# Editing a nanobody against a PqqD family protein

The target was a PqqD family protein from Chlorobiaceae.

Target sequence: MSYQRSPDALHAEVNGSLILMNVESLAYFEFNDVAKRIWDLLSDGVLSEERIIAILVGEYDVEPERCQTAVATFLKQALEKGFLVKA

Starting nanobody, numbered sequentially like the target: QVQLQESGGGLVQAGGSLRLSCAASGRTSDIFLMGWFRKAPGKEREFVAAIIIEFGDEYYADSVKGRFAFSRDNAKNTVYLQMNSLKPEDTAVYYCVAVLLTRDENGRLVANDYWGQGTQVTVSS

Predicted complex (target, then binder):
């Protein structure tokens, strides 16, 4: 499954915190470190879940299963709230 | 806690222009975003445009890009939507929205949206 940023999603800093918002639904999400990195990786276009996991495992020196769970959790929330779309 | 007053709707011929305004009152310091949505009969409410108040970033639906533009009063409690090259498919009730972001007792972001009463825009062919 591959993902890209939704054209209706924005990111902004509010009172020192970074947030995502879908301007059509007004859904929002406050970034954590993993979500921020995934969002940044998608700035250039489309990536698969497997590729995102591979990049993050290489960057964070964490067990692949924990990384897979964190990535899957964010991607599910991002699809539901309209921050990402399937490519 | 925030009240929105819209104006500027009306009847115009295709190709014409209108300028909508939305004045916010009340607890306006917490406003993160102001925007416009529209509802045509038989259709779902759809996004038109939004502006992030602090940073000035503007977002537009694809159907209105290049034709609609934001501007603001220096007081920053009023936003305007300049609508040019209007088409019959732009006919709708236009609603202003303000989104306020605050934090709860646990530090979590909470969004509250406030809506204006709507102003009718009718574009005749």
């Amino acid at each position: 499954m591959s993902y890209q940023r939704s054209p209706d999603a924005l990111h902004a800093e509010v009172n020192g915190s970074l947030i995502l918002m879908n301007v059509e639904s007004l859904a929002y999400f406050e970034f954590n470190d993993v979500a921020k990195r995934i969002w940044d990786l998608l700035s250039d276009g489309v990536l698969s879940e497997e590729r995102i996991i591979a990049i993050l495992v290489g960057e964070y020196d964490v067990e692949p299963e924990r990384c897979q769970t964190a990535v899957a959790t964010f991607l599910k929330q991002a699809l539901e709230k309209g921050f990402l779309v399937k490519a | 806690q925030v009240q929105l007053q819209e104006s500027g709707g009306g009847l115009v011929q295709a190709g014409g222009s209108l300028r909508l305004s939305c004045a916010a009152s009340g607890r306006t310091s917490d406003i993160f975003l102001m925007g416009w949505f529209r509802k045509a009969p038989g259709k779902e409410r759809e996004f038109v445009a939004a502006i992030i108040i602090e940073f000035g970033d503007e977002y537009y639906a694809d159907s209105v890009k290049g034709r609609f533009a934001f501007s603001r009063d220096n007081a920053k409690n009023t936003v305007y939507l300049q609508m040019n090259s209007l088409k019959p498919e732009d006919t709708a009730v236009y609603y202003c929205v303000a989104v306020l972001l605050t934090r709860d007792e646990n530090g979590r972001l909470v969004a509250n949206d406030y809506w204006g009463q709507g102003t009718q825009v009718t574009v005749s062919s």

All structures and binding outcomes here were computed predictions, with no experiment behind them.

## Step 1: R103L/L109F

Given R103L/L109F, the model expected diminished binding. In the binder's CDR3, R103 had formed a salt bridge with target E30 and a hydrogen bond to S17, while L109 lay against target I19 and E30. Leucine could supply neither of arginine's bonds, and phenylalanine added bulk. The variant could not be placed confidently, and the starting design was retained.

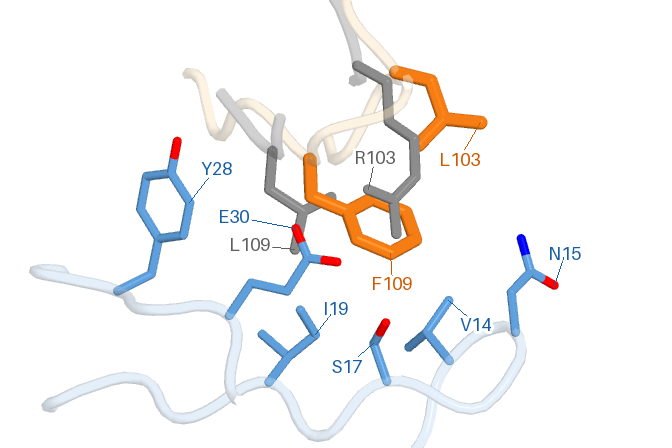
R103L/L109F near target S17, I19 and E30, with old side chains gray, new ones orange and target residues blue. Here and below, any dashes link polar atoms that lie close in one sampled model; only those that persist from model to model count as bonds in the text.

## Step 2: E54I/V97L/L101M/D113M

E54I/V97L/L101M/D113M was predicted to render the binder more potent. In CDR3, the longer L97 reached target L26, which valine had only grazed, and M113 replaced a charge beside that same leucine. Binder W115 joined them, suggesting better burial of a hydrophobic patch. M101 traded target V14 and I19 for Y28, while I54 in CDR2 made no lasting contact. Binder L33 gained target L10, and Y59 hydrogen-bonded to the target's H11 backbone. All four edits were carried forward.

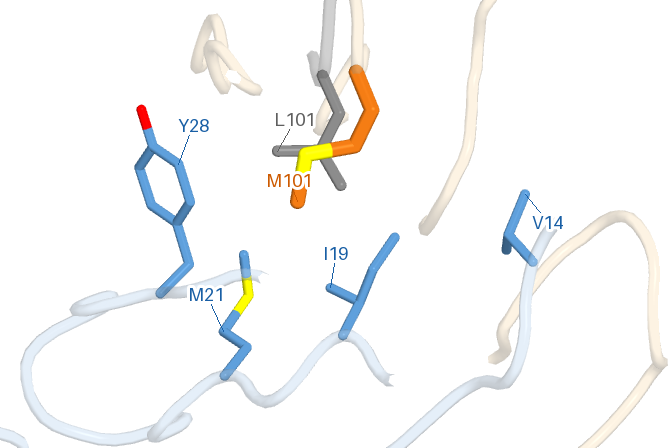
L101M among target V14, I19, M21 and Y28.

## Step 3: I52K/R103Y

The I52K/R103Y variant's predicted affinity fell sharply, with no reliable docking. Lysine put a charge where binder I52 had skimmed target L10, H11 and A12, and tyrosine removed the charge that paired with target E30. Either could have been costly.

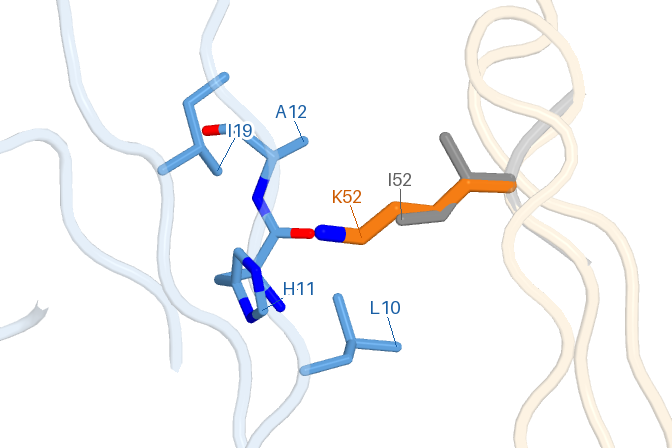
I52K, overlaid on the earlier design's pose, near target L10, H11 and A12.

## Step 4: F32R/L33Q/I52L/A111F

For mutant F32R/L33Q/I52L/A111F, modelled binding was greatly diminished. In CDR1, F32 and L33 had covered target A12 and L10, nonpolar side chains probably ill suited to arginine and glutamine. The binder also gained a rigid ring at 111, beside target Y28. No dependable pose emerged to separate these effects from that of I52L.

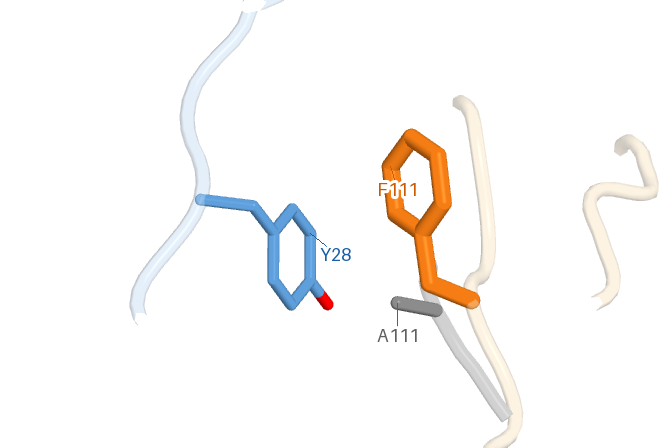
A111F, overlaid on the earlier design's pose, beside target Y28.

## Step 5: F32V/M101Y

With F32V/M101Y, the binder was predicted to bind far less tightly, and its placement became uncertain. Valine offered less surface to target A12 than phenylalanine had, while tyrosine may have fitted against target Y28 less readily than flexible methionine.

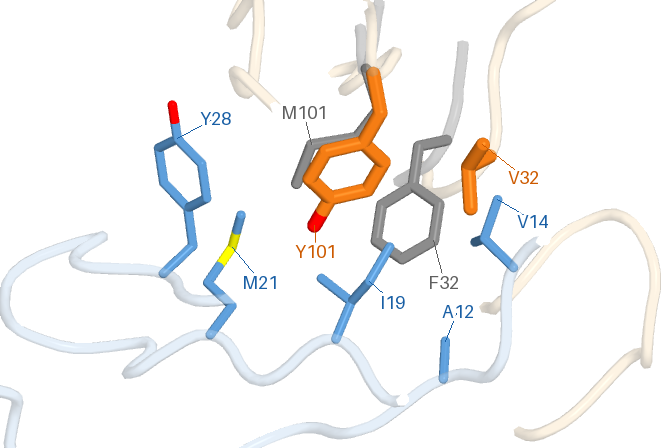
F32V/M101Y near target A12, V14 and Y28.

## Step 6: Y59S/A111M

The computed outcome of Y59S/A111M was a strongly destabilized complex with no trustworthy pose. Binder Y59 had both covered target L10 and bonded to the H11 backbone, and serine was probably too short to do the same. The effect of lengthening binder A111, beside target Y28, could not be judged separately.

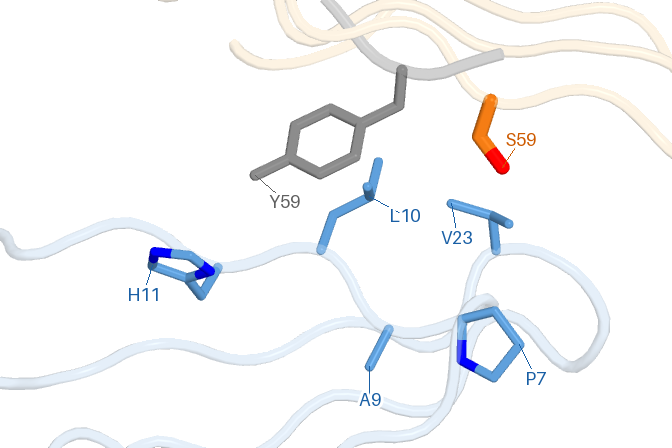
Y59S near target L10, H11 and V23.

## Step 7: L97V/V99L

Given L97V/V99L, the model expected much weaker binding and found no convincing arrangement. Restoring valine at binder position 97 plausibly loosened the contact with target L26. Leucine at 99 added bulk where valine had only brushed target M21.

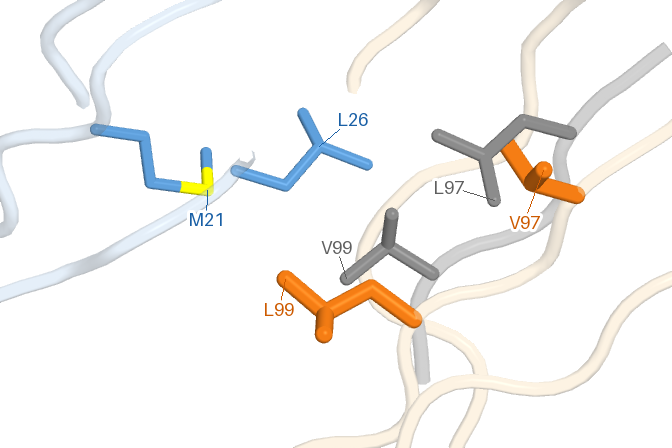
L97V/V99L near target M21 and L26.

## Step 8: Y59R/M113Q

Y59R/M113Q was predicted to leave the binder less potent than the best design so far. R59 touched target L10 and V23 but bonded to the backbone of P7 and A9 instead of H11. Q113 still met target L26, though with a polar amide. Binder F32 and F47 gained contacts, whereas L33, L109 and W115 lost their hold on target L10, Y28 and L26, respectively. The new hydrogen bonds apparently did not repay the losses.

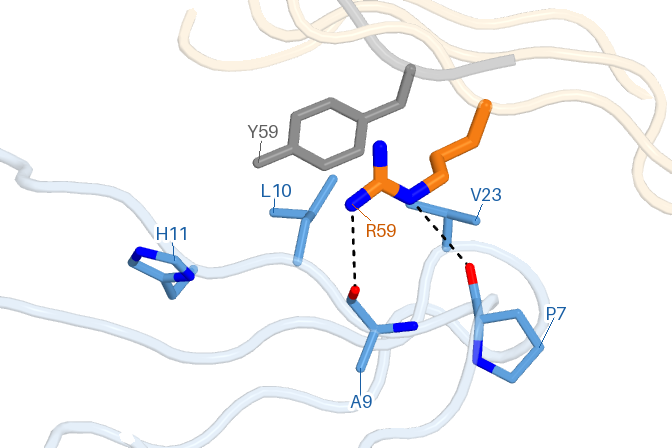
Y59R near target P7, A9, L10 and H11.

## Step 9: I52V/L97F/V110T/A111E

The I52V/L97F/V110T/A111E variant's computed affinity decreased greatly, and no pose was credible. Binder A111 had rested on target Y28 and bonded to it through the backbone, so a charge there may have been hard to bury. The edits also added polarity at 110, enlarged a partner of target L26 and shortened I52, leaving the cause unresolved.

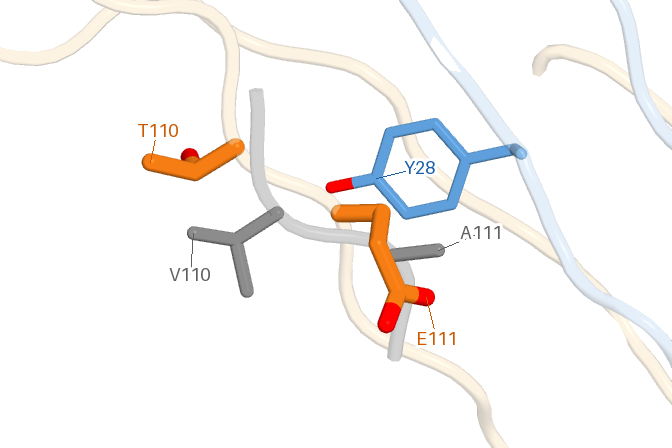
V110T/A111E beside target Y28.

## Step 10: V99P/M101L/V110I/A111F

For mutant V99P/M101L/V110I/A111F, predicted binding dropped steeply, with no settled position on the target. Proline could have distorted CDR3 by restricting its backbone. The other edits all altered binder residues near target Y28, where the ring at 111 may again have fitted poorly.

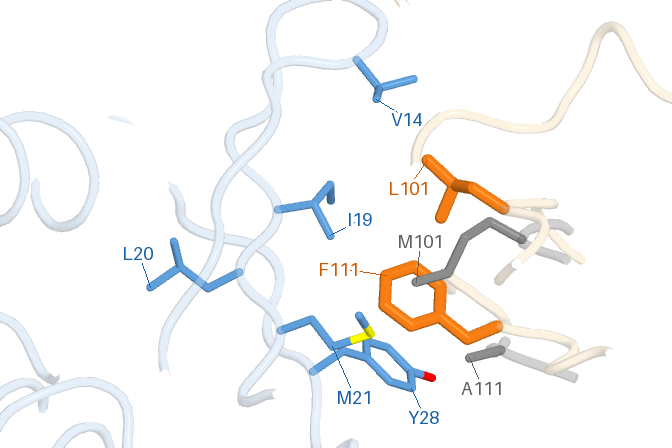
M101L/A111F near target I19, M21 and Y28.

## Step 11: V110L/A111D

With V110L/A111D, the binder appeared in the model to bind much less tightly and could not be docked reliably. Binder V110 had scarcely met target Y28, making the charge at 111 the likelier problem. Like glutamate, aspartate was an unpromising partner for an aromatic ring.

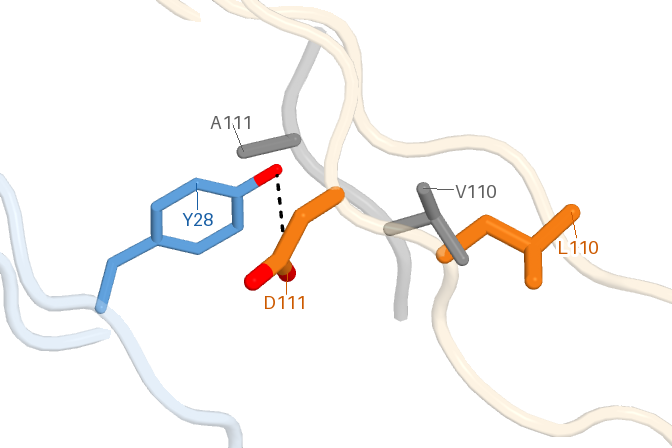
V110L/A111D beside target Y28.

## Step 12: I52Q/Y59F

The predicted outcome of I52Q/Y59F was a less stable complex. Binder F59 kept target L10 and reached V23 but, lacking the hydroxyl, lost the bond to the H11 backbone. Q52 only grazed target H11 and A12. Binder F55 left target A12, while F32 and F47 gained L10 and E24. The hydroxyl probably mattered, although it was not removed alone.

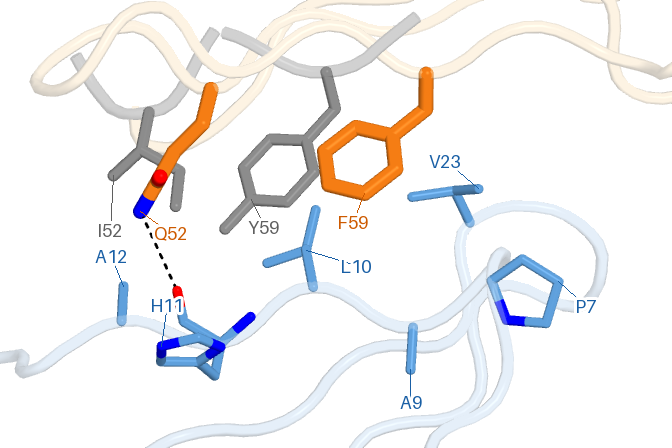
I52Q/Y59F near target L10, H11, A12 and V23.

## Step 13: F32I/I52H/Y59H/V110L

Given F32I/I52H/Y59H/V110L, the model expected greatly diminished binding and gave no clear pose. Three edits changed the binder's cover over target L10 to A12. Histidine was more polar than I52 and shorter than Y59, so it may have replaced neither adequately.

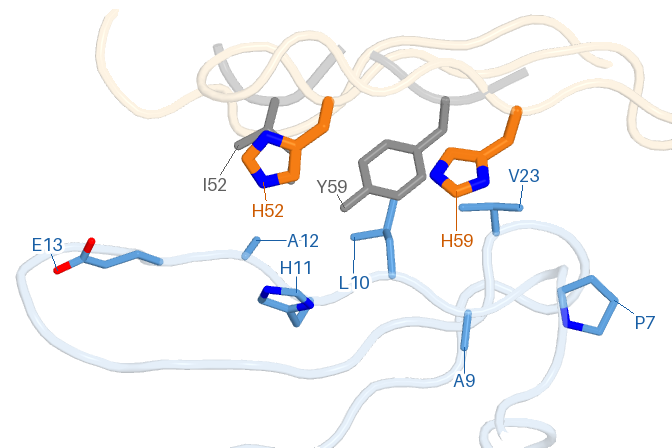
I52H/Y59H near target L10, H11 and A12.

## Step 14: L109V/A111M

L109V/A111M was predicted to make the binder more potent. V109 gave up target I19 but kept Y28 and E30. M111 preserved the backbone bond and side-chain contact with target Y28 and extended to M21, while binder M101 gained target V14. A flexible, nonpolar chain seemed to suit this spot, suggesting that the loss in step 6 came from Y59S or from retaining L109. Both edits were carried forward.

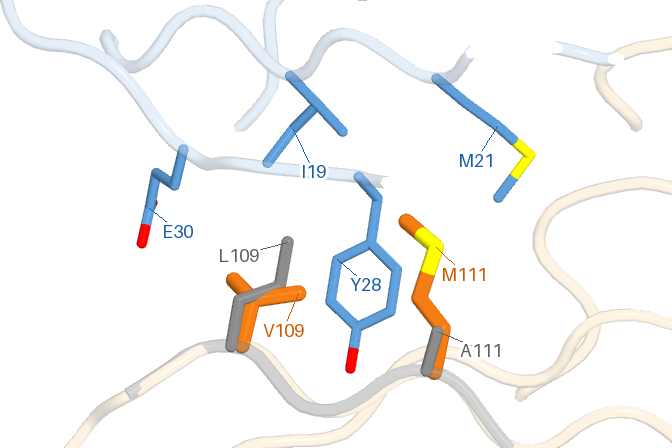
L109V/A111M among target I19, M21, Y28 and E30.

## Step 15: M34I/M111A

The M34I/M111A variant's predicted affinity decreased sharply. Binder A111 kept target Y28 but no longer reached M21, and M101 lost target V14. New contacts from binder F32 to target V14 and V109 to I19 apparently did not compensate. This supported methionine at 111, although M34I, which had no lasting target contact, could have disturbed the fold.

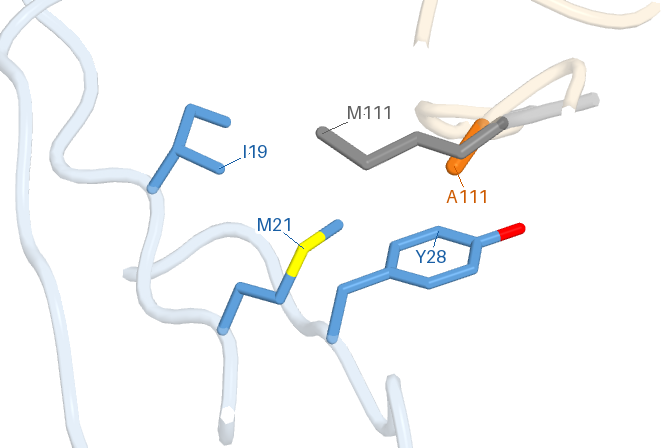
M111A near target I19, M21 and Y28.

## Step 16: I31T/F55I

For mutant I31T/F55I, predicted binding was enhanced. Binder position 31 made no stable contact before or after, and I55 in CDR2 kept target A12 while releasing E13. Binder F32 gained target I19, and I52 settled onto A12. The smaller residue at 55 may have let its neighbors approach, but the edited residues' own contacts did not explain the gain. Both edits were kept.

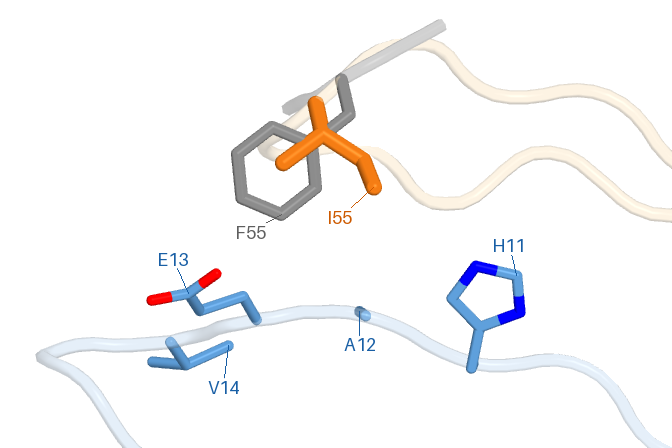
F55I near target A12, E13 and V14.

## The resulting design

The best design overall carried I31T/E54I/F55I/V97L/L101M/L109V/A111M/D113M. It had a confidently modelled interface and far better predicted binding than the start.

Final sequence: QVQLQESGGGLVQAGGSLRLSCAASGRTSDTFLMGWFRKAPGKEREFVAAIIIIIGDEYYADSVKGRFAFSRDNAKNTVYLQMNSLKPEDTAVYYCLAVLMTRDENGRVVMNMYWGQGTQVTVSS

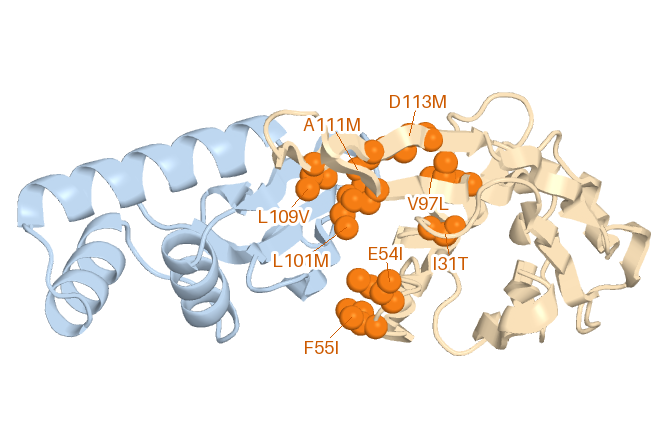
The final complex, with the target pale blue, the binder pale orange and side chains that differ from the start as orange spheres.

## What the target wanted

The predictions favored hydrophobic coverage of the target's strands, secured by a few polar bonds. Binder F32, L33, I52, I54, I55 and M101 covered target L10, A12, V14 and I19, while F47 met V23. Binder L97, M113 and W115 gathered around target L26. At target Y28, the preferred pair was compact V109 and flexible M111, which also reached target M21 and kept its backbone bond to Y28. Tyrosine at binder position 59 supplied both a ring for target L10 and a hydroxyl for the H11 backbone, and arginine at 103 paired with target E30.

The predictions disfavored variants that replaced binder F32, Y59 or R103, made 33, 52 or 113 more polar, or put an acidic or aromatic residue at 111. Because the edits always came in groups, these preferences remained inferences.